Fitting a minibinder to a Calocera lytic polysaccharide monooxygenase

A site built from both strands and loops poses several chemical problems at once. Its nonpolar side chains need partners of matching shape, while any backbone or acidic group taken out of water needs a replacement hydrogen bond. Here the site belongs to a lytic polysaccharide monooxygenase from Calocera, and the partner is a 66-residue minibinder. All structures and binding effects described are computed predictions, not experimental findings.

Target sequence: MLFSTIATCILALTTSALGQKMQFCYPPPGTTVTAGQPFTISLNEANSLTGWTDIGVAIGMRSCPSGNCIQASVDDGIGFAPFLQIDTSFQATDHGPGGPENCNLYGNVTVTLPEGTSGEVQLAVAHYYIIGASDIPGIDVSSILLNVV

Starting binder: GEIKVRKYLIEAVDENGEPYVYIRIVLEKHGKTYYIYFYLKDDDKVKVRFSADSDLPNEIKKKEID

In silico complex, binder last:
Amino acid sequence: MLFSTIATCILALTTSALGQKMQFCYPPPGTTVTAGQPFTISLNEANSLTGWTDIGVAIGMRSCPSGNCIQASVDDGIGFAPFLQIDTSFQATDHGPGGPENCNLYGNVTVTLPEGTSGEVQLAVAHYYIIGASDIPGIDVSSILLNVV
Amino acid sequence: GEIKVRKYLIEAVDENGEPYVYIRIVLEKHGKTYYIYFYLKDDDKVKVRFSADSDLPNEIKKKEID
């Protein structure tokens, strides 16, 4: 009996960490962008009980027809060479309640996809940060589907 | 801003002696140094790693890039 109760509590505690992923405030999923033309992405940083410091973001892409591709992650990568864009000045700032719904804390990055890119694309972002007084490095990967013309 | 960035193309060998290439980015922010790695071992994937430690693989050759 006691082991069953403890196991339940442990499972509940392990799910709370998943709510800290970076997410896209803009653009909406499925937005059409033009290859070779710059567009803005807005990356929400979820509030956390632990303080962290932004280090930067890296942006990759991979073809994703009908949403069927390997999902970006630390283990499966953020895209295919040679496209890789790195922003070492990224910092999410508080835009207050006047910003997009549920996106008070975010930062902007301008992205340009290579000319010749077309079709459905998974755009992936790796966010690098440090947490706490011990400066523990962390990484978080999120992605969005776009249509590229 | 206040960030200094250097980029390197590194040729290295893995634990089986097989050669591979990675990009190492060294950045200094607020008086601290951080390392971002992009592994180009598989043409289909760009894998990423971020570390505050300079624990590097067995590198053979290093070239600073733009």

Every substitution is made in the binder. Each mutant is built on and compared with the running best, initially the starting design.

The first mutant changes valine 46 to leucine, lysine 47 to leucine, phenylalanine 50 to valine and alanine 52 to tyrosine. Binder Val46 pairs its backbone with target Ile78 and Gly79, and binder Phe50 rests on target Tyr128, Pro137 and Gly138; the other two make only glancing contact. With these substitutions, the binder's hold is predicted to loosen. No reliable pose emerges, perhaps because two packing positions change together.

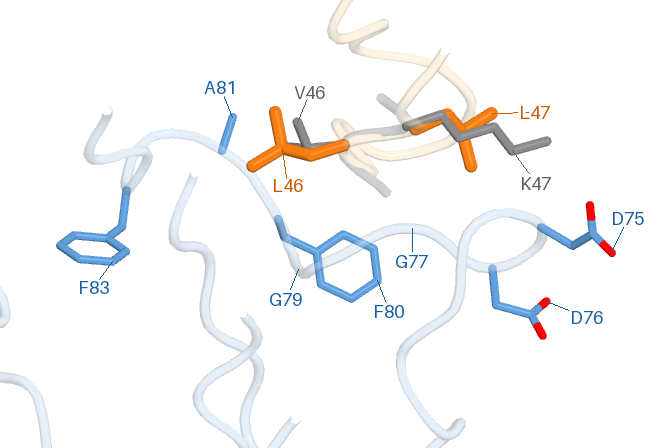
Valine 46 to leucine and lysine 47 to leucine near target Asp75 and Phe80, with old side chains gray, new ones orange and target residues blue. Each close-up shows one of several predicted models, with close polar atoms joined by dashes; only those that persist from model to model count as bonds in the text.

Aspartate 43 to serine, which alters a residue grazing target Phe80 and Ala81, comes with phenylalanine 50 to asparagine, over target Tyr128. The predicted consequence for complex formation is a loss. The binder cannot be placed with confidence; losing the ring's nonpolar surface is a plausible cause, though not an isolated one.

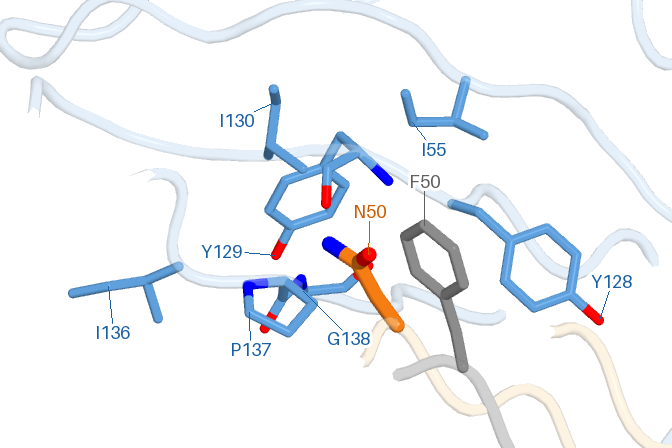
Phenylalanine 50 to asparagine, laid onto the earlier pose, near target Tyr128 and Pro137.

The next mutant combines isoleucine 3 to leucine, isoleucine 10 to valine, valine 46 to proline and serine 51 to lysine. Of these binder residues, only the backbone-paired Val46 touches the target steadily. Affinity is estimated to be lower than that of the running best, and the pose is uncertain. Proline lacks an amide hydrogen, so it may break the pairing.

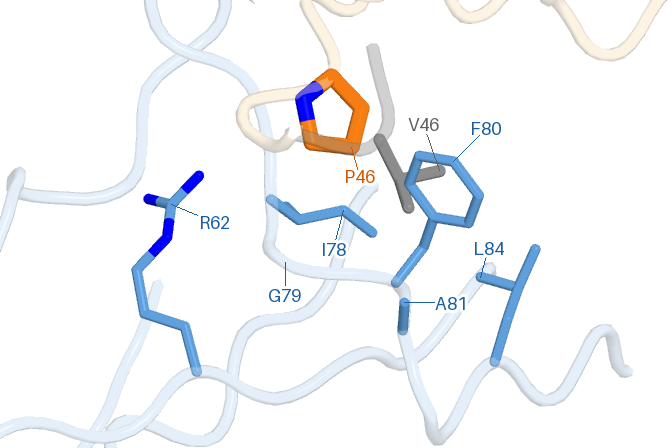
Valine 46 to proline beside target Ile78, Gly79 and Phe80.

Lysine 32 to histidine and isoleucine 36 to leucine alter, respectively, a salt bridge to target Asp135 and a contact with target Tyr128. The predicted verdict is an equivalent binder, so the starting design stays. Leucine keeps its contact while histidine only brushes the aspartate, suggesting that the salt bridge contributes little.

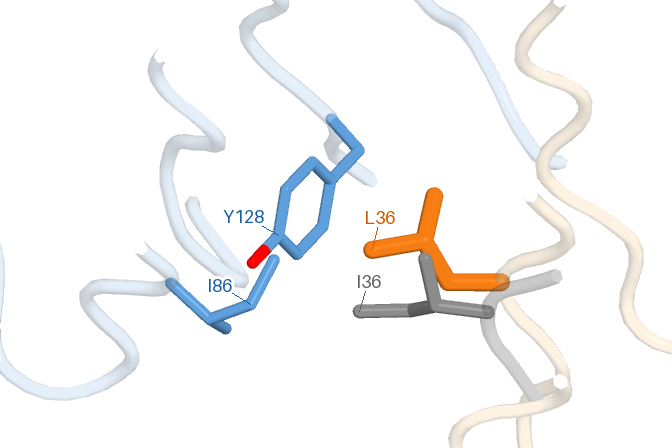
Isoleucine 36 to leucine near target Ile86 and Tyr128.

Aspartate 44 to glycine, valine 46 to isoleucine and serine 51 to threonine come together. The aspartate skims target Gly79 and Phe80, the valine lies against that loop, and the serine has no steady partner. The complex is predicted to be tighter, and this mutant becomes the running best. Binder Gly44 gains a backbone hydrogen bond to target Ala81, the isoleucine keeps the pairing and adds packing against target Ile78, and the threonine grazes target Pro137. Longer pairing and fuller packing may both help.

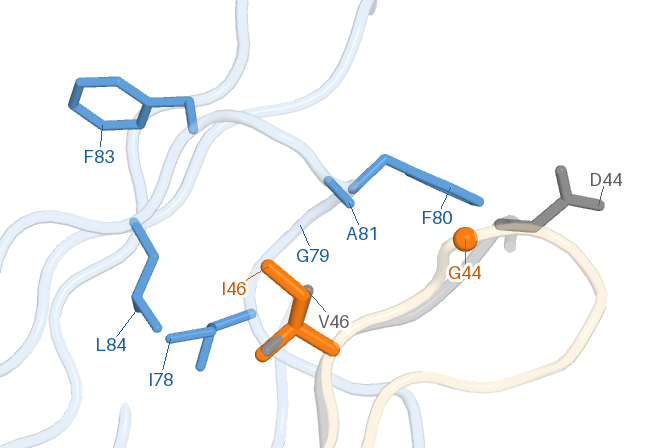
Valine 46 to isoleucine and aspartate 44 to glycine along target Ile78 to Ala81.

Another mutant changes valine 48 to asparagine, phenylalanine 50 to leucine and alanine 52 to isoleucine. The valine meets target Ile78 and Ala126, the phenylalanine covers a patch including target Ile55, Tyr128 and Ile130, and the alanine brushes target Pro137. With these changes, the hold is expected to loosen. Asparagine hydrogen-bonds to target Tyr128, but leucine covers less of the patch, so lost nonpolar contact probably outweighs the new bond.

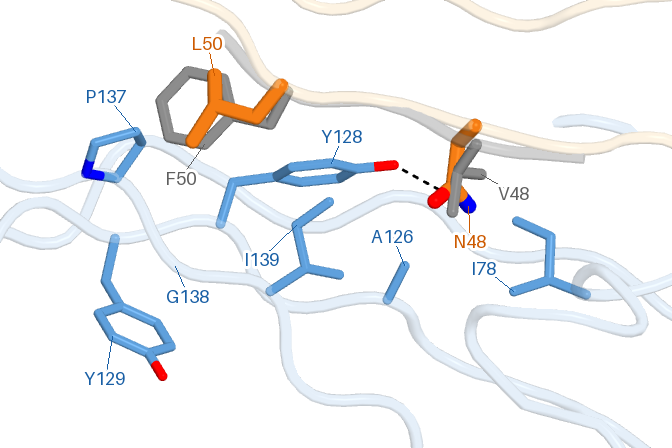
Phenylalanine 50 to leucine and valine 48 to asparagine around target Ile78, Tyr128 and Pro137.

Lysine 29 to arginine, lysine 45 to isoleucine and lysine 47 to phenylalanine accompany phenylalanine 50 to tryptophan, on the same patch. Binder Lys29 and Lys47 bond to the target backbone at Asp54 and Asp75, while binder Lys45 touches target Gly77 and Phe80. The computed effect on binding is a loss. Tryptophan still covers much of the patch, but both lysine hydrogen bonds disappear, which may contribute.

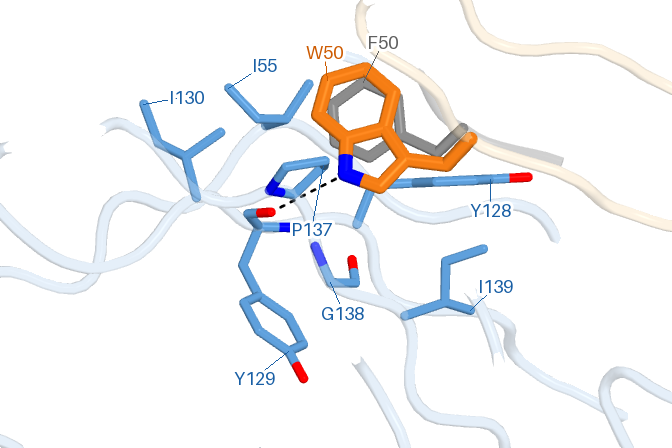
Phenylalanine 50 to tryptophan among target Ile55, Tyr128, Ile130 and Pro137.

Leucine 27 to valine shortens a side chain touching target Thr88. Estimated affinity is close to that of the running best, and the change is not kept. Valine meets target Ile55 instead, apparently an even trade.

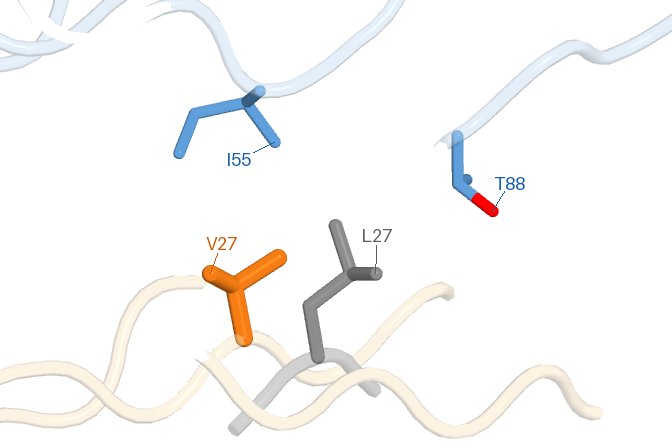
Leucine 27 to valine near target Ile55 and Thr88.

Isoleucine 36 to valine and arginine 49 to glutamate change one residue resting on target Tyr128 and another grazing it and target Ile139. The predicted verdict is an improved binder, and both are carried forward. Valine still meets the tyrosine and glutamate has no lasting partner, so the contacts do not explain the gain.

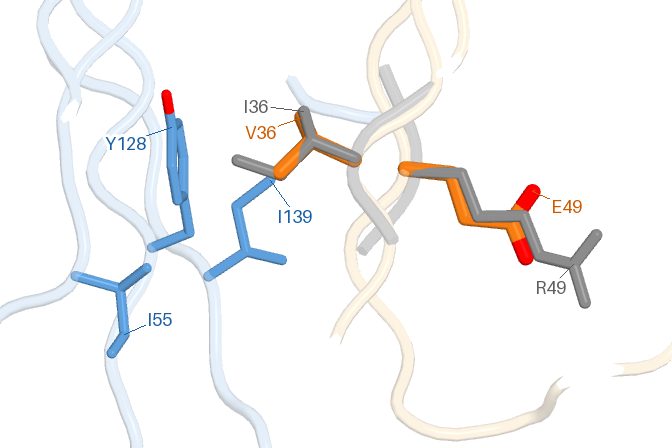
Isoleucine 36 to valine and arginine 49 to glutamate near target Tyr128 and Ile139.

Next come lysine 32 to tyrosine, tyrosine 34 to arginine, lysine 45 to leucine and isoleucine 46 to phenylalanine. The first two original residues bond to target Asp135, and the others lie along the target loop around Phe80. The modelled complex is likely looser than with the running best. Arginine forms a salt bridge to target Asp135, but the pose differs, and binder Phe46 abandons the backbone pairing for target Val74 and Tyr128. Its ring may be too bulky for the original seat.

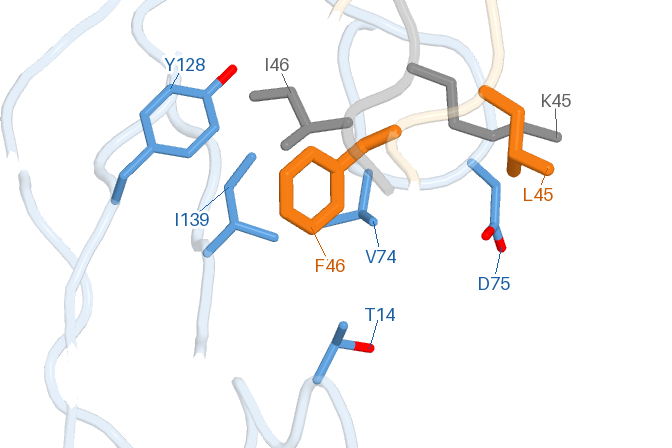
Isoleucine 46 to phenylalanine and lysine 45 to leucine near target Val74, Asp75 and Tyr128, with the old binder laid onto the new pose.

Leucine 27 to valine returns with lysine 29 to tyrosine. The leucine touches target Ile55 and Thr88, and the lysine target Thr53. With this pair, the hold is predicted to tighten, giving a new running best. Binder Tyr29 hydrogen-bonds to target Thr53 and lies against target Ile130 and Asp135. Since the valine alone was neutral earlier, tyrosine is the likelier cause, its ring and hydroxyl suiting a partly polar surface.

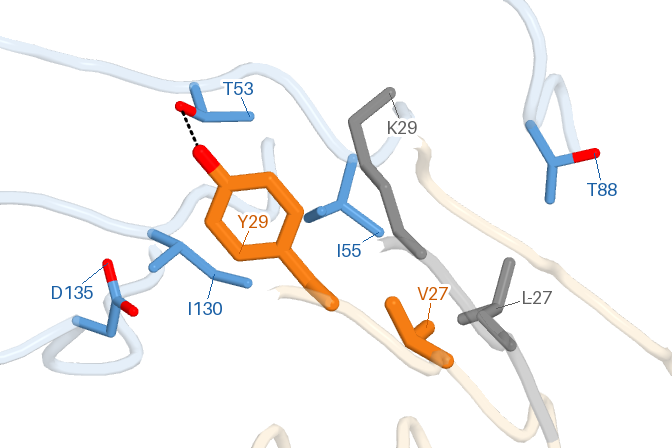
Lysine 29 to tyrosine and leucine 27 to valine near target Thr53, Ile55 and Ile130.

Valine 36 to isoleucine, against target Tyr128, is paired with glutamate 49 to glycine, at a position without steady contact. The prediction for complex formation is no real difference, and neither is kept. Isoleucine meets the same tyrosine and glycine only skims it, so the extra methyl group seems to add little.

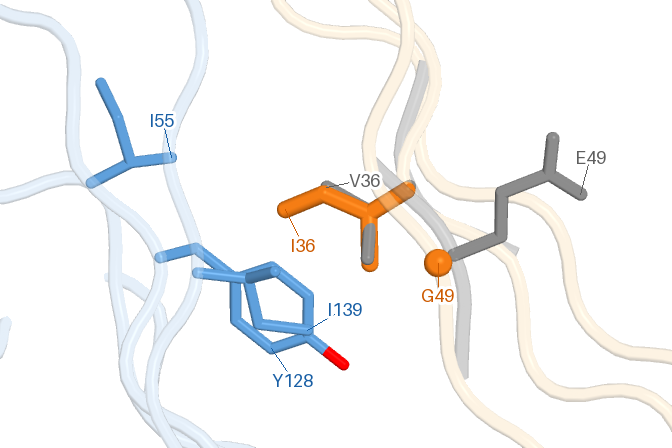
Valine 36 to isoleucine and glutamate 49 to glycine near target Tyr128 and Ile139.

Aspartate 43 to tyrosine replaces a loop residue at the fringe of target Phe80. Affinity is estimated to stay near that of the running best, which stands. The ring makes equally faint contact and presumably buries little surface.

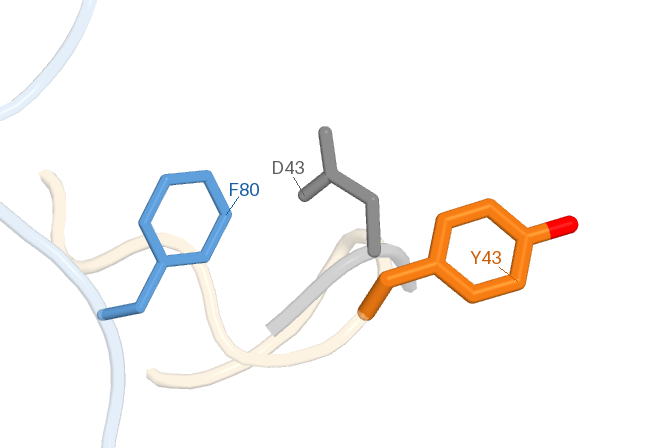
Aspartate 43 to tyrosine beside target Phe80.

Proline 57 to valine alters a loop residue with no persistent target contact. The computed verdict is an improved binder, and valine is retained. It finds no steady partner in this model either, leaving the gain unexplained.

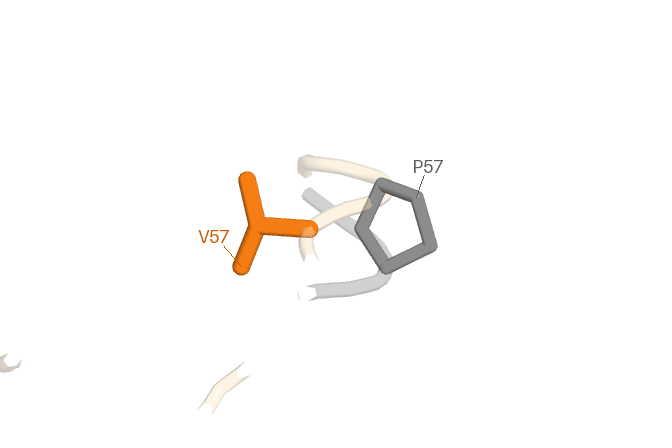
Proline 57 to valine, with no target residue close enough to draw.

Valine 48 to leucine enlarges a strand residue now touching target Ile139. The complex is predicted to be looser. Leucine reaches target Ile78 instead, while binder Ile46 loses its packing there and binder Lys45 leaves target Asp76 and Gly77. The longer side chain may crowd the neighboring contacts.

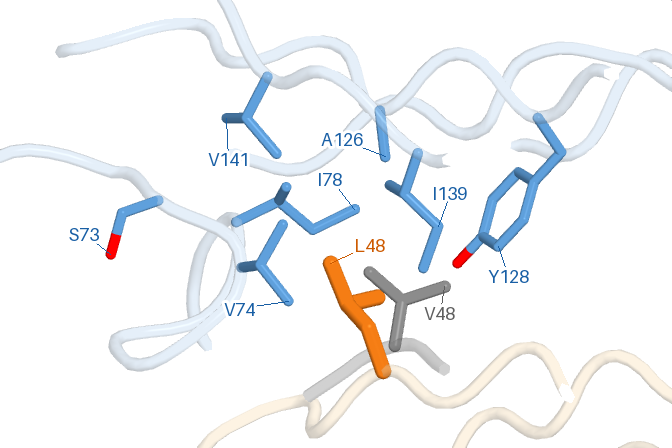
Valine 48 to leucine among target Ile78, Ala126, Tyr128 and Ile139.

A further mutant combines isoleucine 3 to leucine, tyrosine 20 to phenylalanine, leucine 40 to glutamate and aspartate 53 to lysine. The isoleucine contacts target Thr53 and Ile55, binder Leu40 grazes target Ala81, and the others lack steady partners. With all four present, the hold is expected to tighten, and they are carried forward. Binder Leu3 keeps target Ile55 and binder Glu40 settles against target Ala81, but no single substitution can be credited.

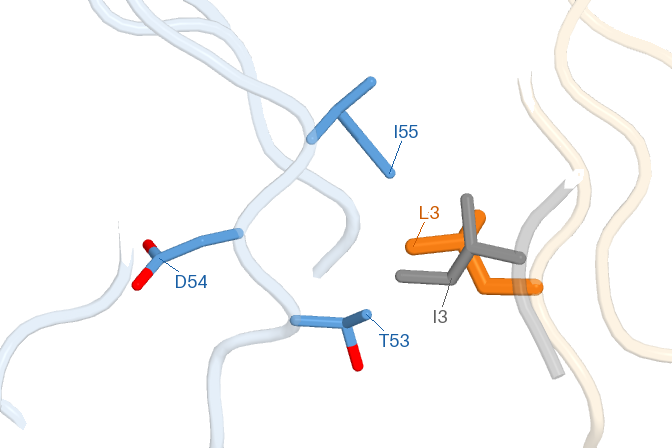
Isoleucine 3 to leucine near target Thr53, Asp54 and Ile55.

Valine 36 to isoleucine, beside target Tyr128, joins glycine 44 to tryptophan and isoleucine 46 to methionine, at the two positions paired with the target backbone. The predicted consequence is a large loss of binding. The pose shifts: binder Trp44 takes over the bonds to target Ile78 and Gly79, and binder Met46 moves to target Val74, Ala126 and Tyr128. The strand appears to slip by two residues, and binder Phe50 loses that tyrosine.

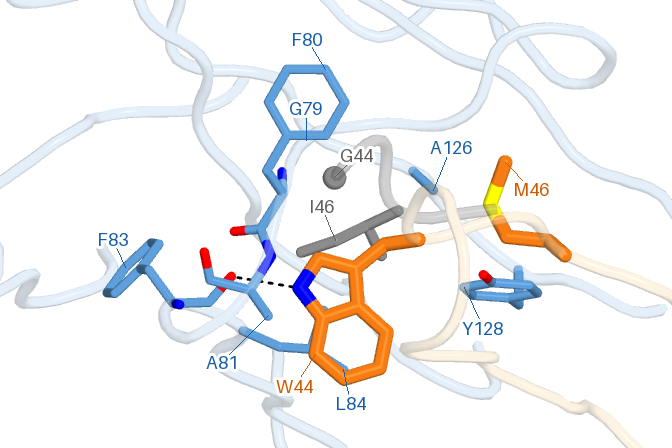
Isoleucine 46 to methionine and glycine 44 to tryptophan near target Phe80 and Tyr128, with the old binder laid onto the new pose.

Valine 5 to lysine comes with phenylalanine 38 to isoleucine. The valine touches target Thr88, and the phenylalanine spans target Ala58, Leu84, Ile86 and Tyr128. Affinity is estimated to be higher than that of the running best, which this mutant replaces. Lysine hydrogen-bonds to the target backbone at Ile55 and Thr88, while isoleucine retains target Leu84 and Ile86. The new bonds may help, although the two effects are not separated.

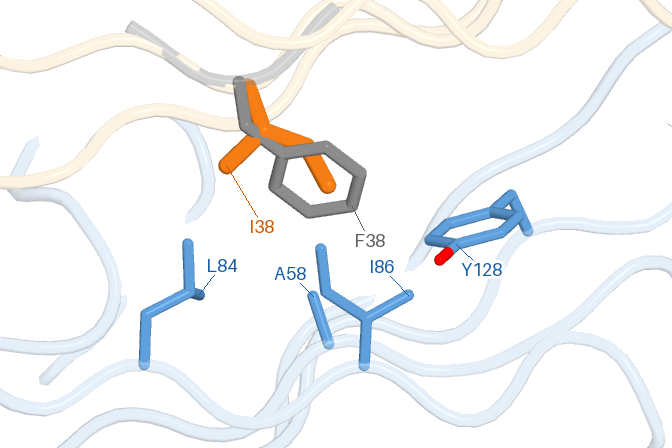
Phenylalanine 38 to isoleucine near target Leu84 and Ile86, with the old binder laid onto the new pose.

Tyrosine 29 to threonine, lysine 32 to arginine, glutamate 49 to tryptophan and phenylalanine 50 to tyrosine are made together. Binder Tyr29 bonds to target Thr53, the lysine to the backbone of target Ser134; the glutamate is peripheral, and the phenylalanine covers its nonpolar patch. The modelled complex is likely looser. Arginine gains a salt bridge to target Asp135 and binder Tyr50 bonds to the backbone of target Tyr129. These apparently cannot offset threonine's loss of target Thr53 and the ring's loss of target Ile55 and Ile130.

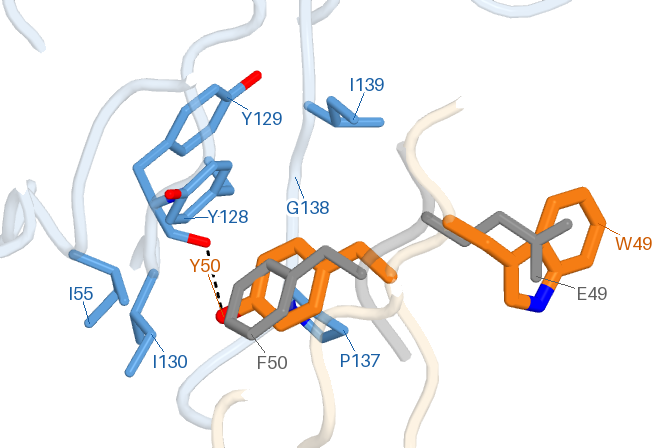
Phenylalanine 50 to tyrosine and glutamate 49 to tryptophan near target Tyr128, Tyr129 and Pro137.

The overall best is the mutant that introduces binder Lys5 and Ile38, and it is predicted to bind far better than the start. It inherits Leu3, Phe20, Val27, Tyr29, Val36, Glu40, Gly44, Ile46, Glu49, Thr51, Lys53 and Val57.

Final binder: GELKKRKYLIEAVDENGEPFVYIRIVVEYHGKTYYVYIYEKDDGKIKVEFTAKSDLVNEIKKKEID

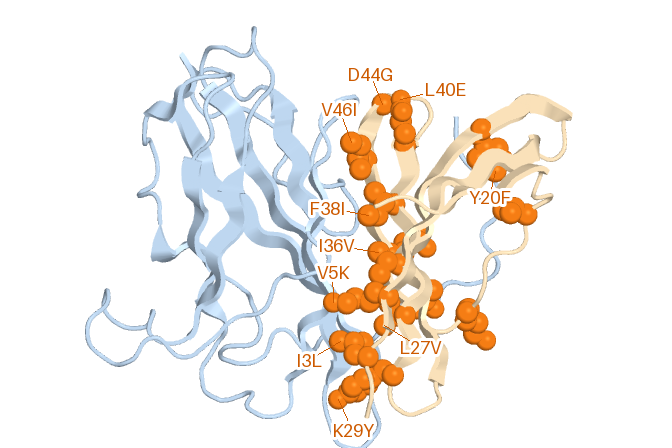
The whole final complex, target pale blue and binder pale orange, with side chains that differ from the start as orange spheres.

The predictions favor a binder strand that pairs its backbone with the target loop from Ile78 to Ala81 and carries closely fitted side chains: glycine at 44, isoleucine at 46, valine at 48 and phenylalanine at 50, the last covering the patch around target Tyr128. Modest aliphatic residues at binder positions 27, 36 and 38 suffice against target Ile55, Tyr128, Leu84 and Ile86. At the rim, the favored designs combine packing with hydrogen bonding, as binder Tyr29 and Lys5 do, whereas a salt bridge to target Asp135 appears dispensable.

The predictions disfavor leucine at binder position 48. With less certainty, since these substitutions come in combinations, they also argue against asparagine there, tryptophan at 44, replacing the phenylalanine at 50, and proline, leucine, methionine or phenylalanine in place of a beta-branched residue at 46.